# Side-chain changes in a nanobody designed against a RelE/ParE family toxin

The target was a type II toxin-antitoxin system RelE/ParE family toxin from an unclassified *Brevundimonas*, or possibly one domain of it.

Target sequence: MKDEARLKFTARARRDLDGARAWLMQPGSGRKAHNRYVAILRALLDLQHHPLRWATSEHIGVRKRSVEGHSLLYQISRDGEFVTVLRIFGPYQDRTSL

Starting nanobody, numbered sequentially along the chain: QVQLQESGGGLVQAGGSLRLSCAVSGITVSTYATYWYRQAPGKQRELVAIIGLFDFILYADSAKGRFTISRDNTKNTVYLQMDNLKPEDTAVYYCNAWRGGKDYWGQGTQVTVSS

Predicted complex (target, then binder):
């Protein structure tokens, strides 16, 4: 079992991250919002270390980690070499589709 | 003991370039992400760039297209190349590591960009 994995993002996950950044880092945002964005980034990077630590989701083969009201949905490749972030759902997003 | 030390700051005219270095000990820069932040007088500290495992790199909007983060694994050092500097880039620049729920910070290096 590999302890370290390469981190990849789908196109949709990259748009989700851009959306989170745009919301949390918009002009006028305070220190708490900025800290939430950084916490999300740290949580994403942390998925590279021991990625099987986090719970499975209702979607087959998809794991979920919660951070700052966001849900990070990801897959681990069969050989453990890759962690692919599929979605980053915000606090009020419809989470029925990947 | 994780330690980070920045260097390479200074005074530069607008449009100029500087390269900042972050020498790291106690962790390896190839295994743990290194963050660059900056803090201007009277402002909140803000994220500038991240370099993580393998090929993960992320820039804040203020840095995109002008700054380049990189690392040298043999020297355990992370760099921030800053080009086309503007007076708004004037700040103390800090490198940071996050491991085991703890932040580790360097002492910072001053960058001053004159008109």
């Amino acid at each position: 079992m590999k302890d370290e994995a390469r981190l990849k993002f789908t196109a949709r996950a990259r748009r989700d991250l851009d959306g989170a950044r745009a919301w949390l880092m918009q002009p006028g945002s305070g220190r708490k919002a900025h800290n939430r964005y950084v916490a999300i980034l740290r949580a994403l990077l942390d998925l590279q270390h021991h990625p099987l630590r986090w719970a499975t989701s209702e979607h087959i083969g998809v794991r979920k980690r919660s951070v700052e009201g966001h849900s990070l949905l990801y897959q681990i490749s069969r050989d453990g070499e890759f962690v692919t972030v599929l979605r980053i759902f915000g606090p009020y997003q419809d989470r029925t589709s990947l | 003991q994780v330690q980070l030390q920045e260097s390479g700051g200074g005074l530069v005219q607008a449009g100029g370039s500087l390269r900042l270095s972050c020498a790291v000990s106690g962790i390896t820069v190839s295994t743990y992400a290194t963050y660059w932040y900056r803090q201007a007088p009277g402002k909140q500290r803000e994220l500038v760039a991240i370099i993580g495992l393998f090929d993960f790199i992320l820039y804040a909007d203020s840095a995109k297209g002008r700054f380049t983060i990189s690392r040298d694994n043999t020297k355990n050092t992370v760099y921030l190349q800053m080009d086309n500097l503007k007076p708004e880039d004037t700040a103390v620049y800090y490198c940071n590591a996050w491991r085991g729920g703890k932040d580790y910070w360097g002492q910072g290096t001053q960058v001053t960009v004159s008109s």

All structures and effects on binding described here are computed estimates, and none was measured.

## 1. Phe54→Tyr and Asn96→Gly

In the starting binder, Phe54 of CDR2 lay against target Ala5 and Arg6, while Asn96 of CDR3 hydrogen-bonded to target Arg42. For this binder, the two changes were predicted to hinder binding severely. The mutant could not be placed reliably on the target. Glycine cannot supply the side-chain hydrogen bond, but the added tyrosine hydroxyl may also have mattered. The starting design remained the template.

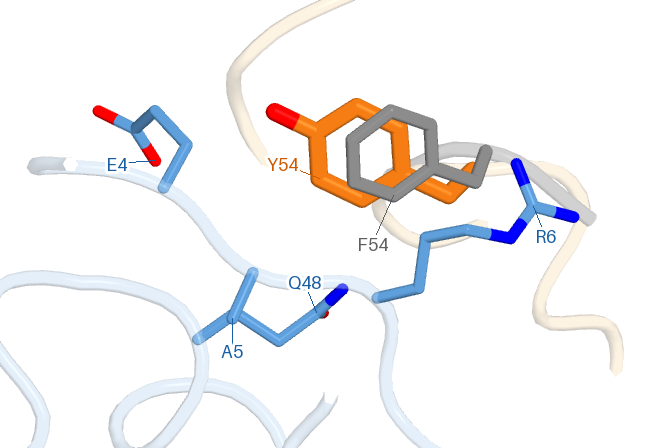
Phe54→Tyr is overlaid on the earlier pose near target Glu4, Ala5, Arg6 and Gln48, with the old side chain gray, the new one orange and target residues blue. Throughout, dashed lines are the polar contacts of just the one model drawn; the text counts only contacts that most of the models share.

## 2. Leu58→Trp

Leu58 of CDR2 only grazed target Tyr37 and Leu41. Tryptophan here was expected to raise affinity, and the mutant became the template. The indole packed against both residues and reached target Arg21, probably covering surface that leucine had left exposed. In CDR3, Trp98 and the Gly100 backbone engaged target Asp46, and Arg99 paired with target Glu4. These gains may have contributed, although CDR1 lost contacts with target His49 and Leu45.

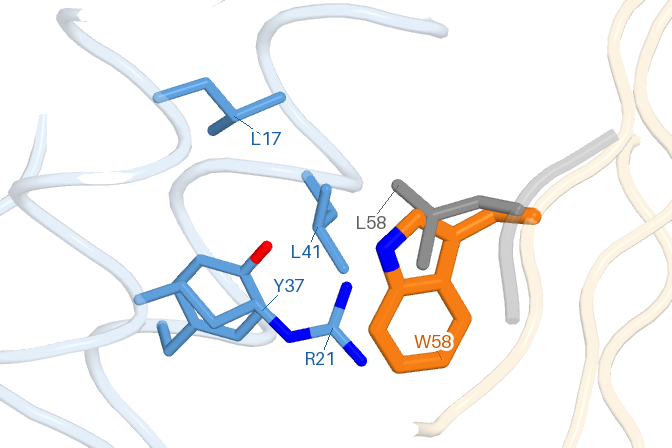
Leu58→Trp is shown with target Leu17, Arg21, Tyr37 and Leu41.

## 3. Leu53→Lys and Arg99→Asn

Binder Leu53 rested on target Glu4, Gln48 and His49, and binder Arg99 combined a salt bridge to that glutamate with packing on the histidine. Predicted binding deteriorated sharply, and the template was kept. Lys53 took over the salt bridge but lost the leucine's packing, while Asn99 scarcely reached target Asp46. Restoring the charge pair apparently could not make up for the lost surface contact.

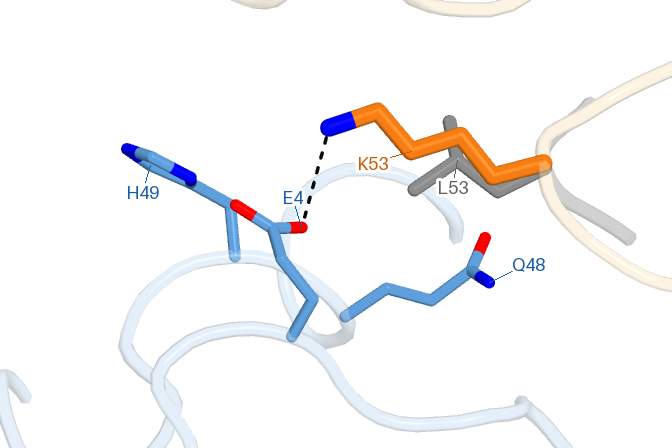
Leu53→Lys appears beside target Glu4, Gln48 and His49.

## 4. Trp98→Tyr

Trp98 of CDR3 lay across target Arg42 and Asp46. With tyrosine in place, modelled binding was stronger, and this change was carried forward. Tyr98 retained only the arginine contact, while binder Ala33 came to rest on target Leu45. The smaller ring may have let the binder settle closer to this helix while still offering the arginine an aromatic face.

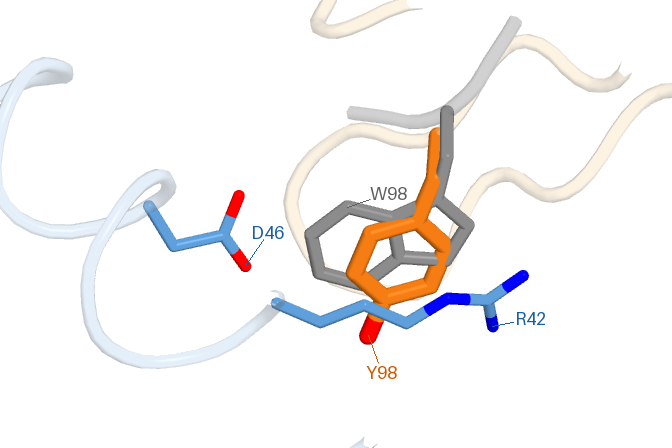
Trp98→Tyr is drawn with target Arg42 and Asp46.

## 5. Arg99→Gly

In the new template, binder Arg99 packed on His49 in a target loop. Once it became glycine, the binder was predicted to grip far more loosely, and the change was discarded. Gly99 made no lasting contact and the pose shifted. Binder Tyr35 moved from target Arg42 to Val38, Ala33 left target Leu45, and framework Gln44 gained a hydrogen bond to target Arg31. The long arginine side chain probably helped fix the binder's orientation.

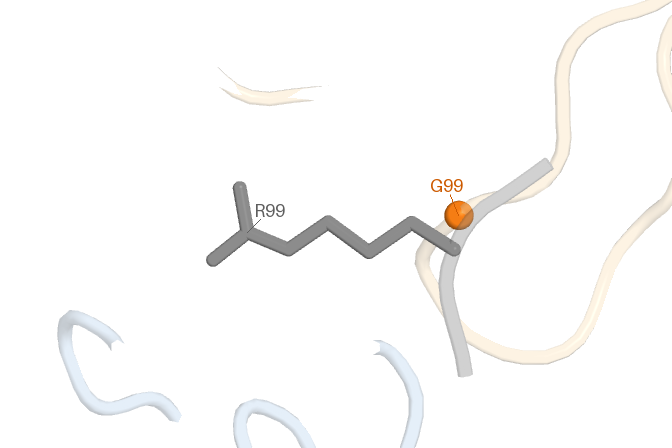
Arg99→Gly is shown with the old binder superposed on the new pose and no target residue near enough to draw.

## 6. Phe54→Arg and Phe56→Gly

Binder Phe54 covered target Glu4, Ala5 and Arg6, while Phe56 sat on a hydrophobic patch formed by target strand residues Leu7 and Phe9 and helix residue Leu45. Together the changes were computed to hinder binding greatly and were not retained. Arg54 packed on target Arg6, bringing like charges close, and Gly56 left the patch bare. Binder Trp58 and Tyr59 also lost target Arg21. Repulsion and lost burial were both plausible causes.

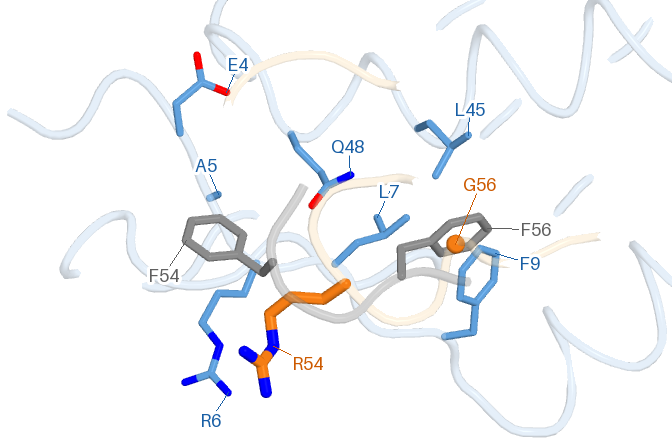
Phe54→Arg and Phe56→Gly are shown against target Glu4, Arg6, Leu7, Phe9 and Leu45.

## 7. Gly52→Val

Gly52 of CDR2 made only glancing contact with target Leu45. Valine was expected to lower affinity, so glycine stayed. Although Val52 packed on target Leu41 and Leu45, the pose shifted, pulling binder Ala33 off that same Leu45 and Tyr35 off target Arg42. The branched side chain seemed to act as a wedge where the backbone needed a close approach.

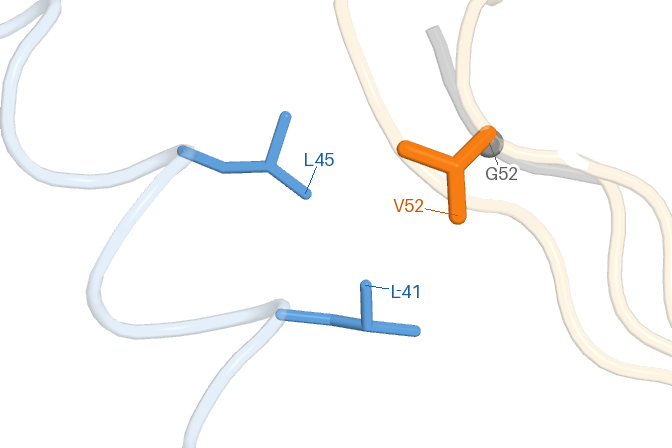
Gly52→Val is drawn with target Leu41 and Leu45, the old binder overlaid on the new pose.

## 8. Asp55→Leu and Tyr98→Phe

Binder Asp55 formed a salt bridge with target Arg6, and Tyr98 lay on target Arg42. Computed binding fell below that of the template, which was kept. Leu55 found no steady partner, whereas Phe98 preserved the arginine contact and added target Asp46. The lost salt bridge was a likely cost, though its effect could not be separated from removal of the tyrosine hydroxyl.

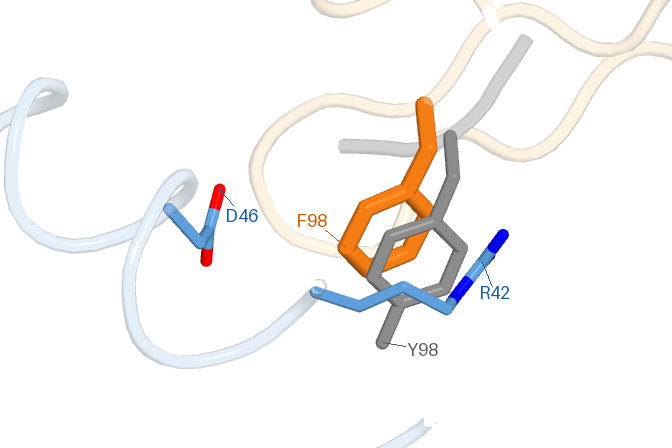
Tyr98→Phe appears next to target Arg42 and Asp46.

## 9. Thr31→Asn

Thr31 of CDR1 brushed target Glu4 and His49. With asparagine in place, predicted binding was about the same, and the template was unchanged. Asn31 merely skimmed the histidine, suggesting a peripheral position where either small polar residue would serve.

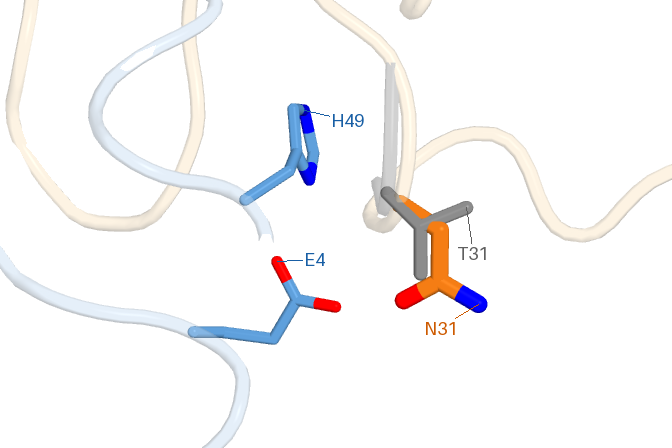
Thr31→Asn is shown near target Glu4 and His49.

## 10. Tyr35→Arg and Phe56→Ala

Binder Tyr35 packed on target Arg42 and Leu45, and Phe56 covered target Leu7, Phe9 and Leu45. After both changes, the binder was expected to hold the target much more loosely, and the mutant was dropped. No dependable pose emerged. Arg35 would put positive charge near a target arginine, and Ala56 would leave the hydrophobic patch largely uncovered; either could have been responsible.

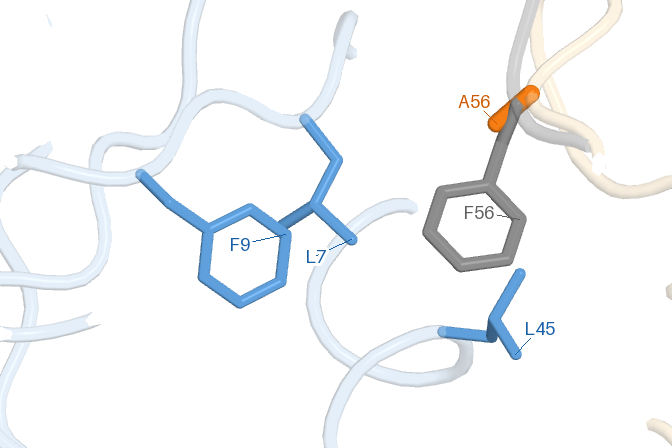
Phe56→Ala is overlaid on the earlier pose with target Leu7, Phe9 and Leu45.

## 11. Ile50→Asn

Ile50 of CDR2 rested on target Leu41 and Leu45, one helical turn apart. For this binder, asparagine was predicted to hinder binding severely and was rejected. The model found no convincing placement for the mutant. An amide pressed against two leucines would probably shed its water without gaining hydrogen-bond partners.

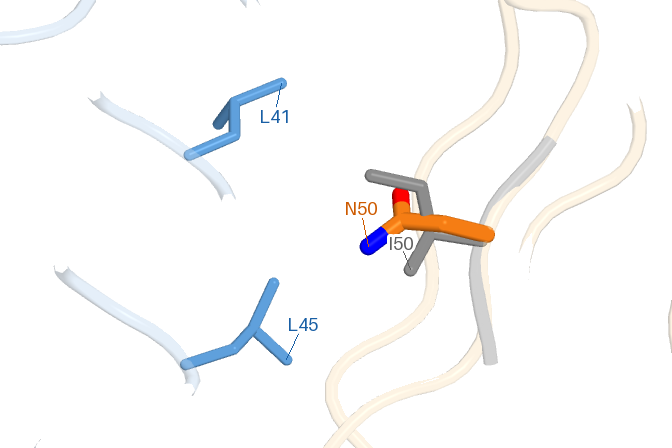
Ile50→Asn is superposed on the earlier pose beside target Leu41 and Leu45.

## 12. Phe54→Met

Binder Phe54 lay along target Glu4, Ala5 and Arg6. Methionine was expected to lower affinity, and the template was retained. Met54 touched the same residues, so the contacts did not explain the decline.

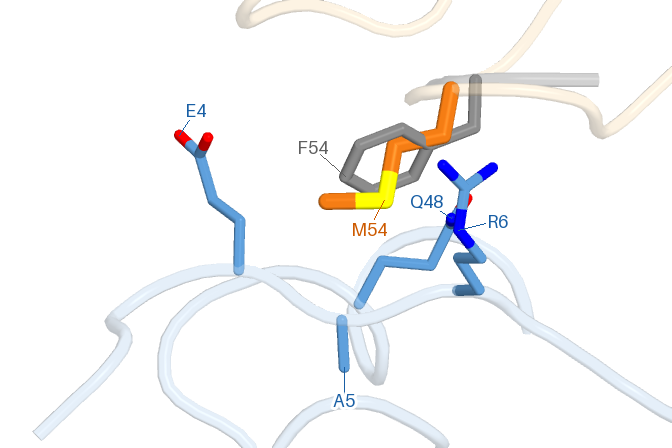
Phe54→Met is drawn with target Glu4, Ala5, Arg6 and Gln48.

## 13. Trp58→Gln

Binder Trp58 packed against target Arg21 and Leu41. Predicted binding held steady with glutamine, and tryptophan stayed in the template. Gln58 kept the arginine contact and exchanged the leucine for target Met25. Binder Ile50 lost target Leu45 and the Tyr59 backbone lost its hydrogen bond to target Arg21, but binder Lys64 no longer lay close to that arginine's like charge. These effects may have cancelled, and an aromatic ring seemed dispensable here.

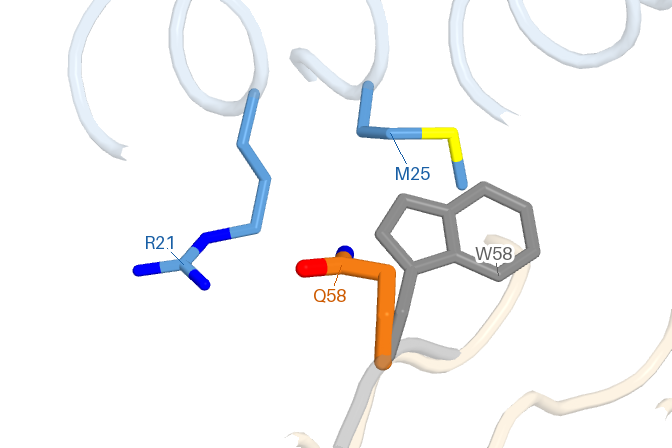
Trp58→Gln is shown with target Arg21 and Met25, the old binder laid over the new pose.

## 14. Ile50→Arg and Tyr59→Arg

Binder Ile50 contacted target Leu41 and Leu45, while the Tyr59 backbone hydrogen-bonded to target Arg21. With both arginines in place, modelled binding was far weaker, and neither was kept. The mutant had no trustworthy pose. Burying a charge against the leucines was probably costly, and Arg59 may also have been unwelcome on a target face already rich in arginine.

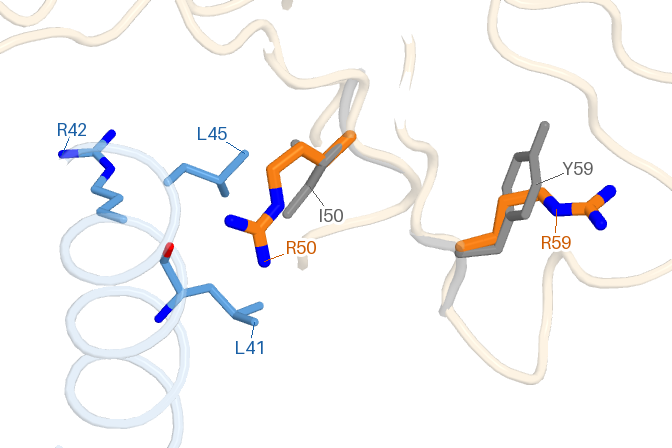
Ile50→Arg and Tyr59→Arg are overlaid on the earlier pose with target Leu41, Arg42 and Leu45.

## 15. Arg99→Asn

Binder Arg99, which lay against target His49, was now changed to asparagine on its own. The binder was then predicted to grip far less tightly, so arginine stayed. Asn99 hardly reached the histidine, and the pose shifted much as it had with glycine: binder Tyr35 left target Arg42 and Ala33 left target Leu45. A short polar residue apparently could not anchor the loop, which might alone have accounted for the decline in mutant 3.

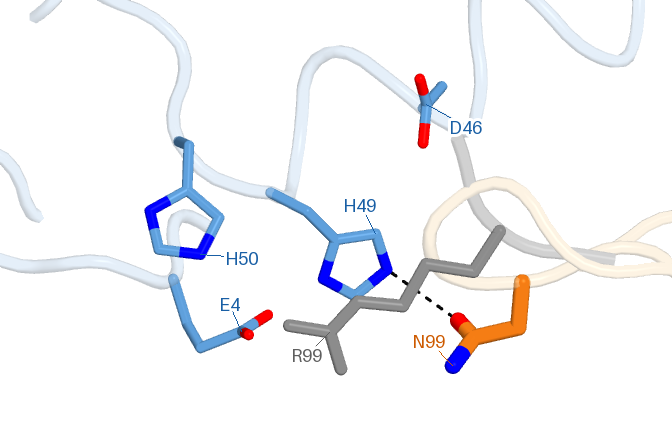
Arg99→Asn appears among target Glu4, Asp46, His49 and His50.

## 16. Phe54→Lys and Trp58→Ile

Binder Phe54 covered target Glu4, Ala5 and Arg6, and Trp58 rested on target Arg21 and Leu41. Together the changes were predicted to help binding, and the mutant became the template. Lys54 packed on target Glu4 and Arg6 and made a backbone hydrogen bond with the latter, while Ile58 only lightly touched target Leu41 and Leu45. Framework Gln44 gained target His34, although binder Asp55 lost its salt bridge and Tyr59 its hydrogen bond. Lysine may have suited the nearby acidic Glu4, but neither change was tested alone.

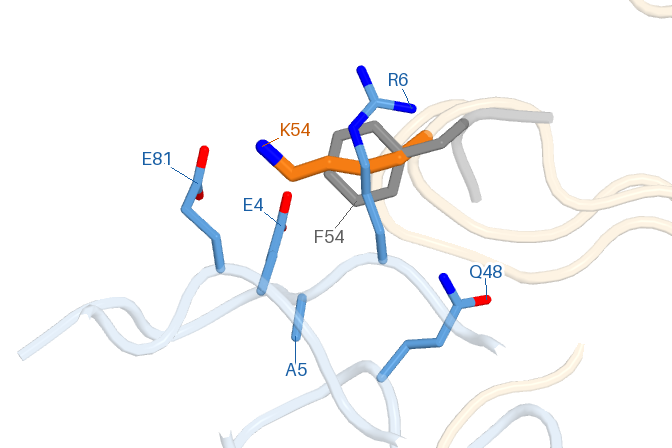
Phe54→Lys is shown with target Glu4, Ala5, Arg6, Gln48 and Glu81.

## 17. Arg99→Phe

Binder Arg99 still packed on target His49. Phenylalanine was expected to reduce affinity greatly and was not adopted. No reliable complex was obtained. Since small, polar and aromatic replacements had all fared badly, the site probably needed arginine's reach or its charge, with acidic target Glu4 and Asp46 nearby.

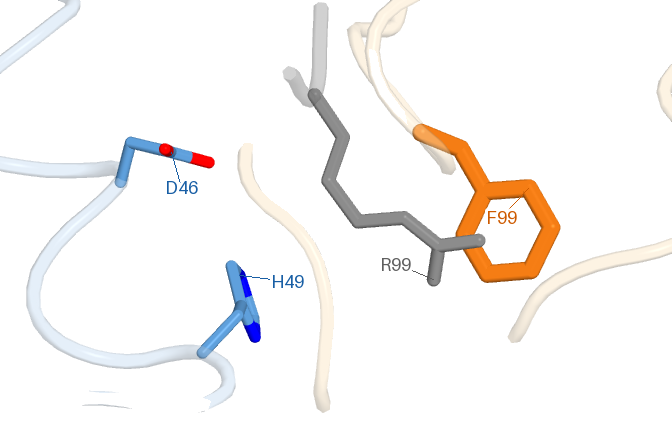
Arg99→Phe is drawn beside target Asp46 and His49.

## 18. Gly52→Ala and Tyr98→Trp

Binder Gly52 skirted target Leu45 and Gln48, and Tyr98 lay on target Arg42. Computed binding deteriorated markedly, and the template was kept. Ala52 still only grazed the leucine and Trp98 still packed on the arginine, but the pose shifted, separating binder Ile50 from target Leu45 and Leu53 from target Glu4. Larger residues had been less favorable at each position before, so added bulk at either could have displaced the binder.

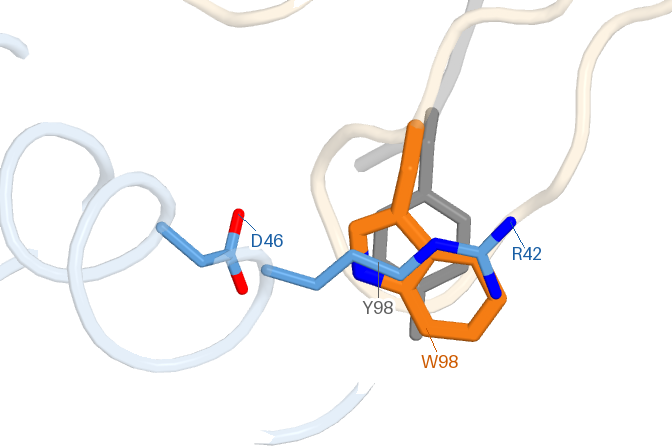
Tyr98→Trp is shown against target Arg42 and Asp46.

## 19. Ile50→His and Phe56→Trp

Binder Ile50 packed on target Leu41 and Leu45, and Phe56 on target Leu7, Phe9 and Leu45. With both changes in place, predicted binding was much weaker, and the mutant was set aside. It could not be positioned with confidence. Histidine again put a polar group against the leucines, and tryptophan may have been too large for the neighboring patch.

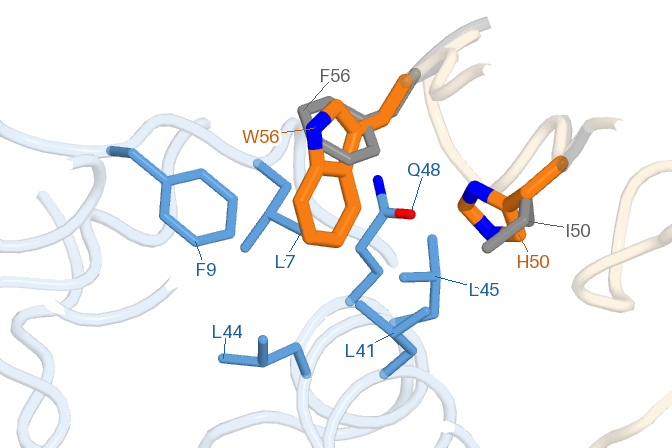
Ile50→His and Phe56→Trp are overlaid on the earlier pose with target Leu7, Phe9, Leu41 and Leu45.

## The final design and the target's preferences

The best design was mutant 16, which differed from the start by Phe54→Lys, Leu58→Ile and Trp98→Tyr. It was predicted to bind far better than the starting nanobody, through a confidently modelled interface.

Final sequence: QVQLQESGGGLVQAGGSLRLSCAVSGITVSTYATYWYRQAPGKQRELVAIIGLKDFIIYADSAKGRFTISRDNTKNTVYLQMDNLKPEDTAVYYCNAYRGGKDYWGQGTQVTVSS

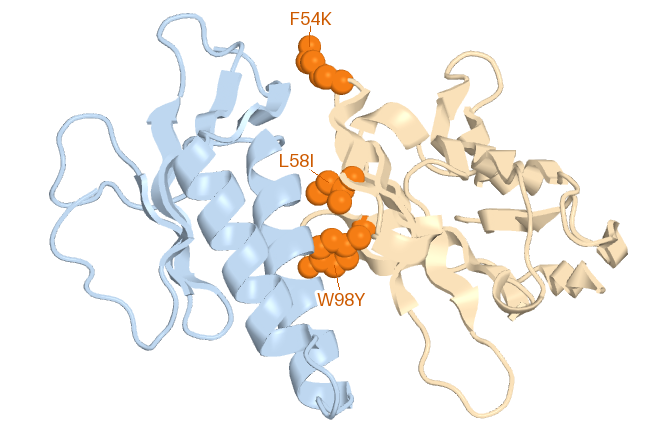
The whole final complex is shown with the target pale blue, the binder pale orange and side chains differing from the start as orange spheres.

The predictions favored a close-fitting hydrophobic center, with binder Ile50 on target Leu41 and Leu45, Phe56 on target Leu7, Phe9 and Leu45, and glycine at position 52 leaving room for the helix. Target Arg42 was best served by the rings of binder Tyr35 and Tyr98, a hydrogen bond from Asn96 and a salt bridge from Asp103. Binder Arg99 on target His49 tolerated none of the replacements tried.

At the edges, the favored design set binder Leu53 against target Glu4 and Gln48, Lys54 against target Glu4 and Arg6, and Asp61 in a salt bridge with target Arg21. Binder positions 31 and 58 appeared more permissive. The predictions argued against polar or charged residues at position 50, added bulk at 52, tryptophan in place of Tyr98 and loss of Arg99. Replacing Phe56 or introducing arginine near the target's own arginines was also disfavored, although that evidence came only from paired changes.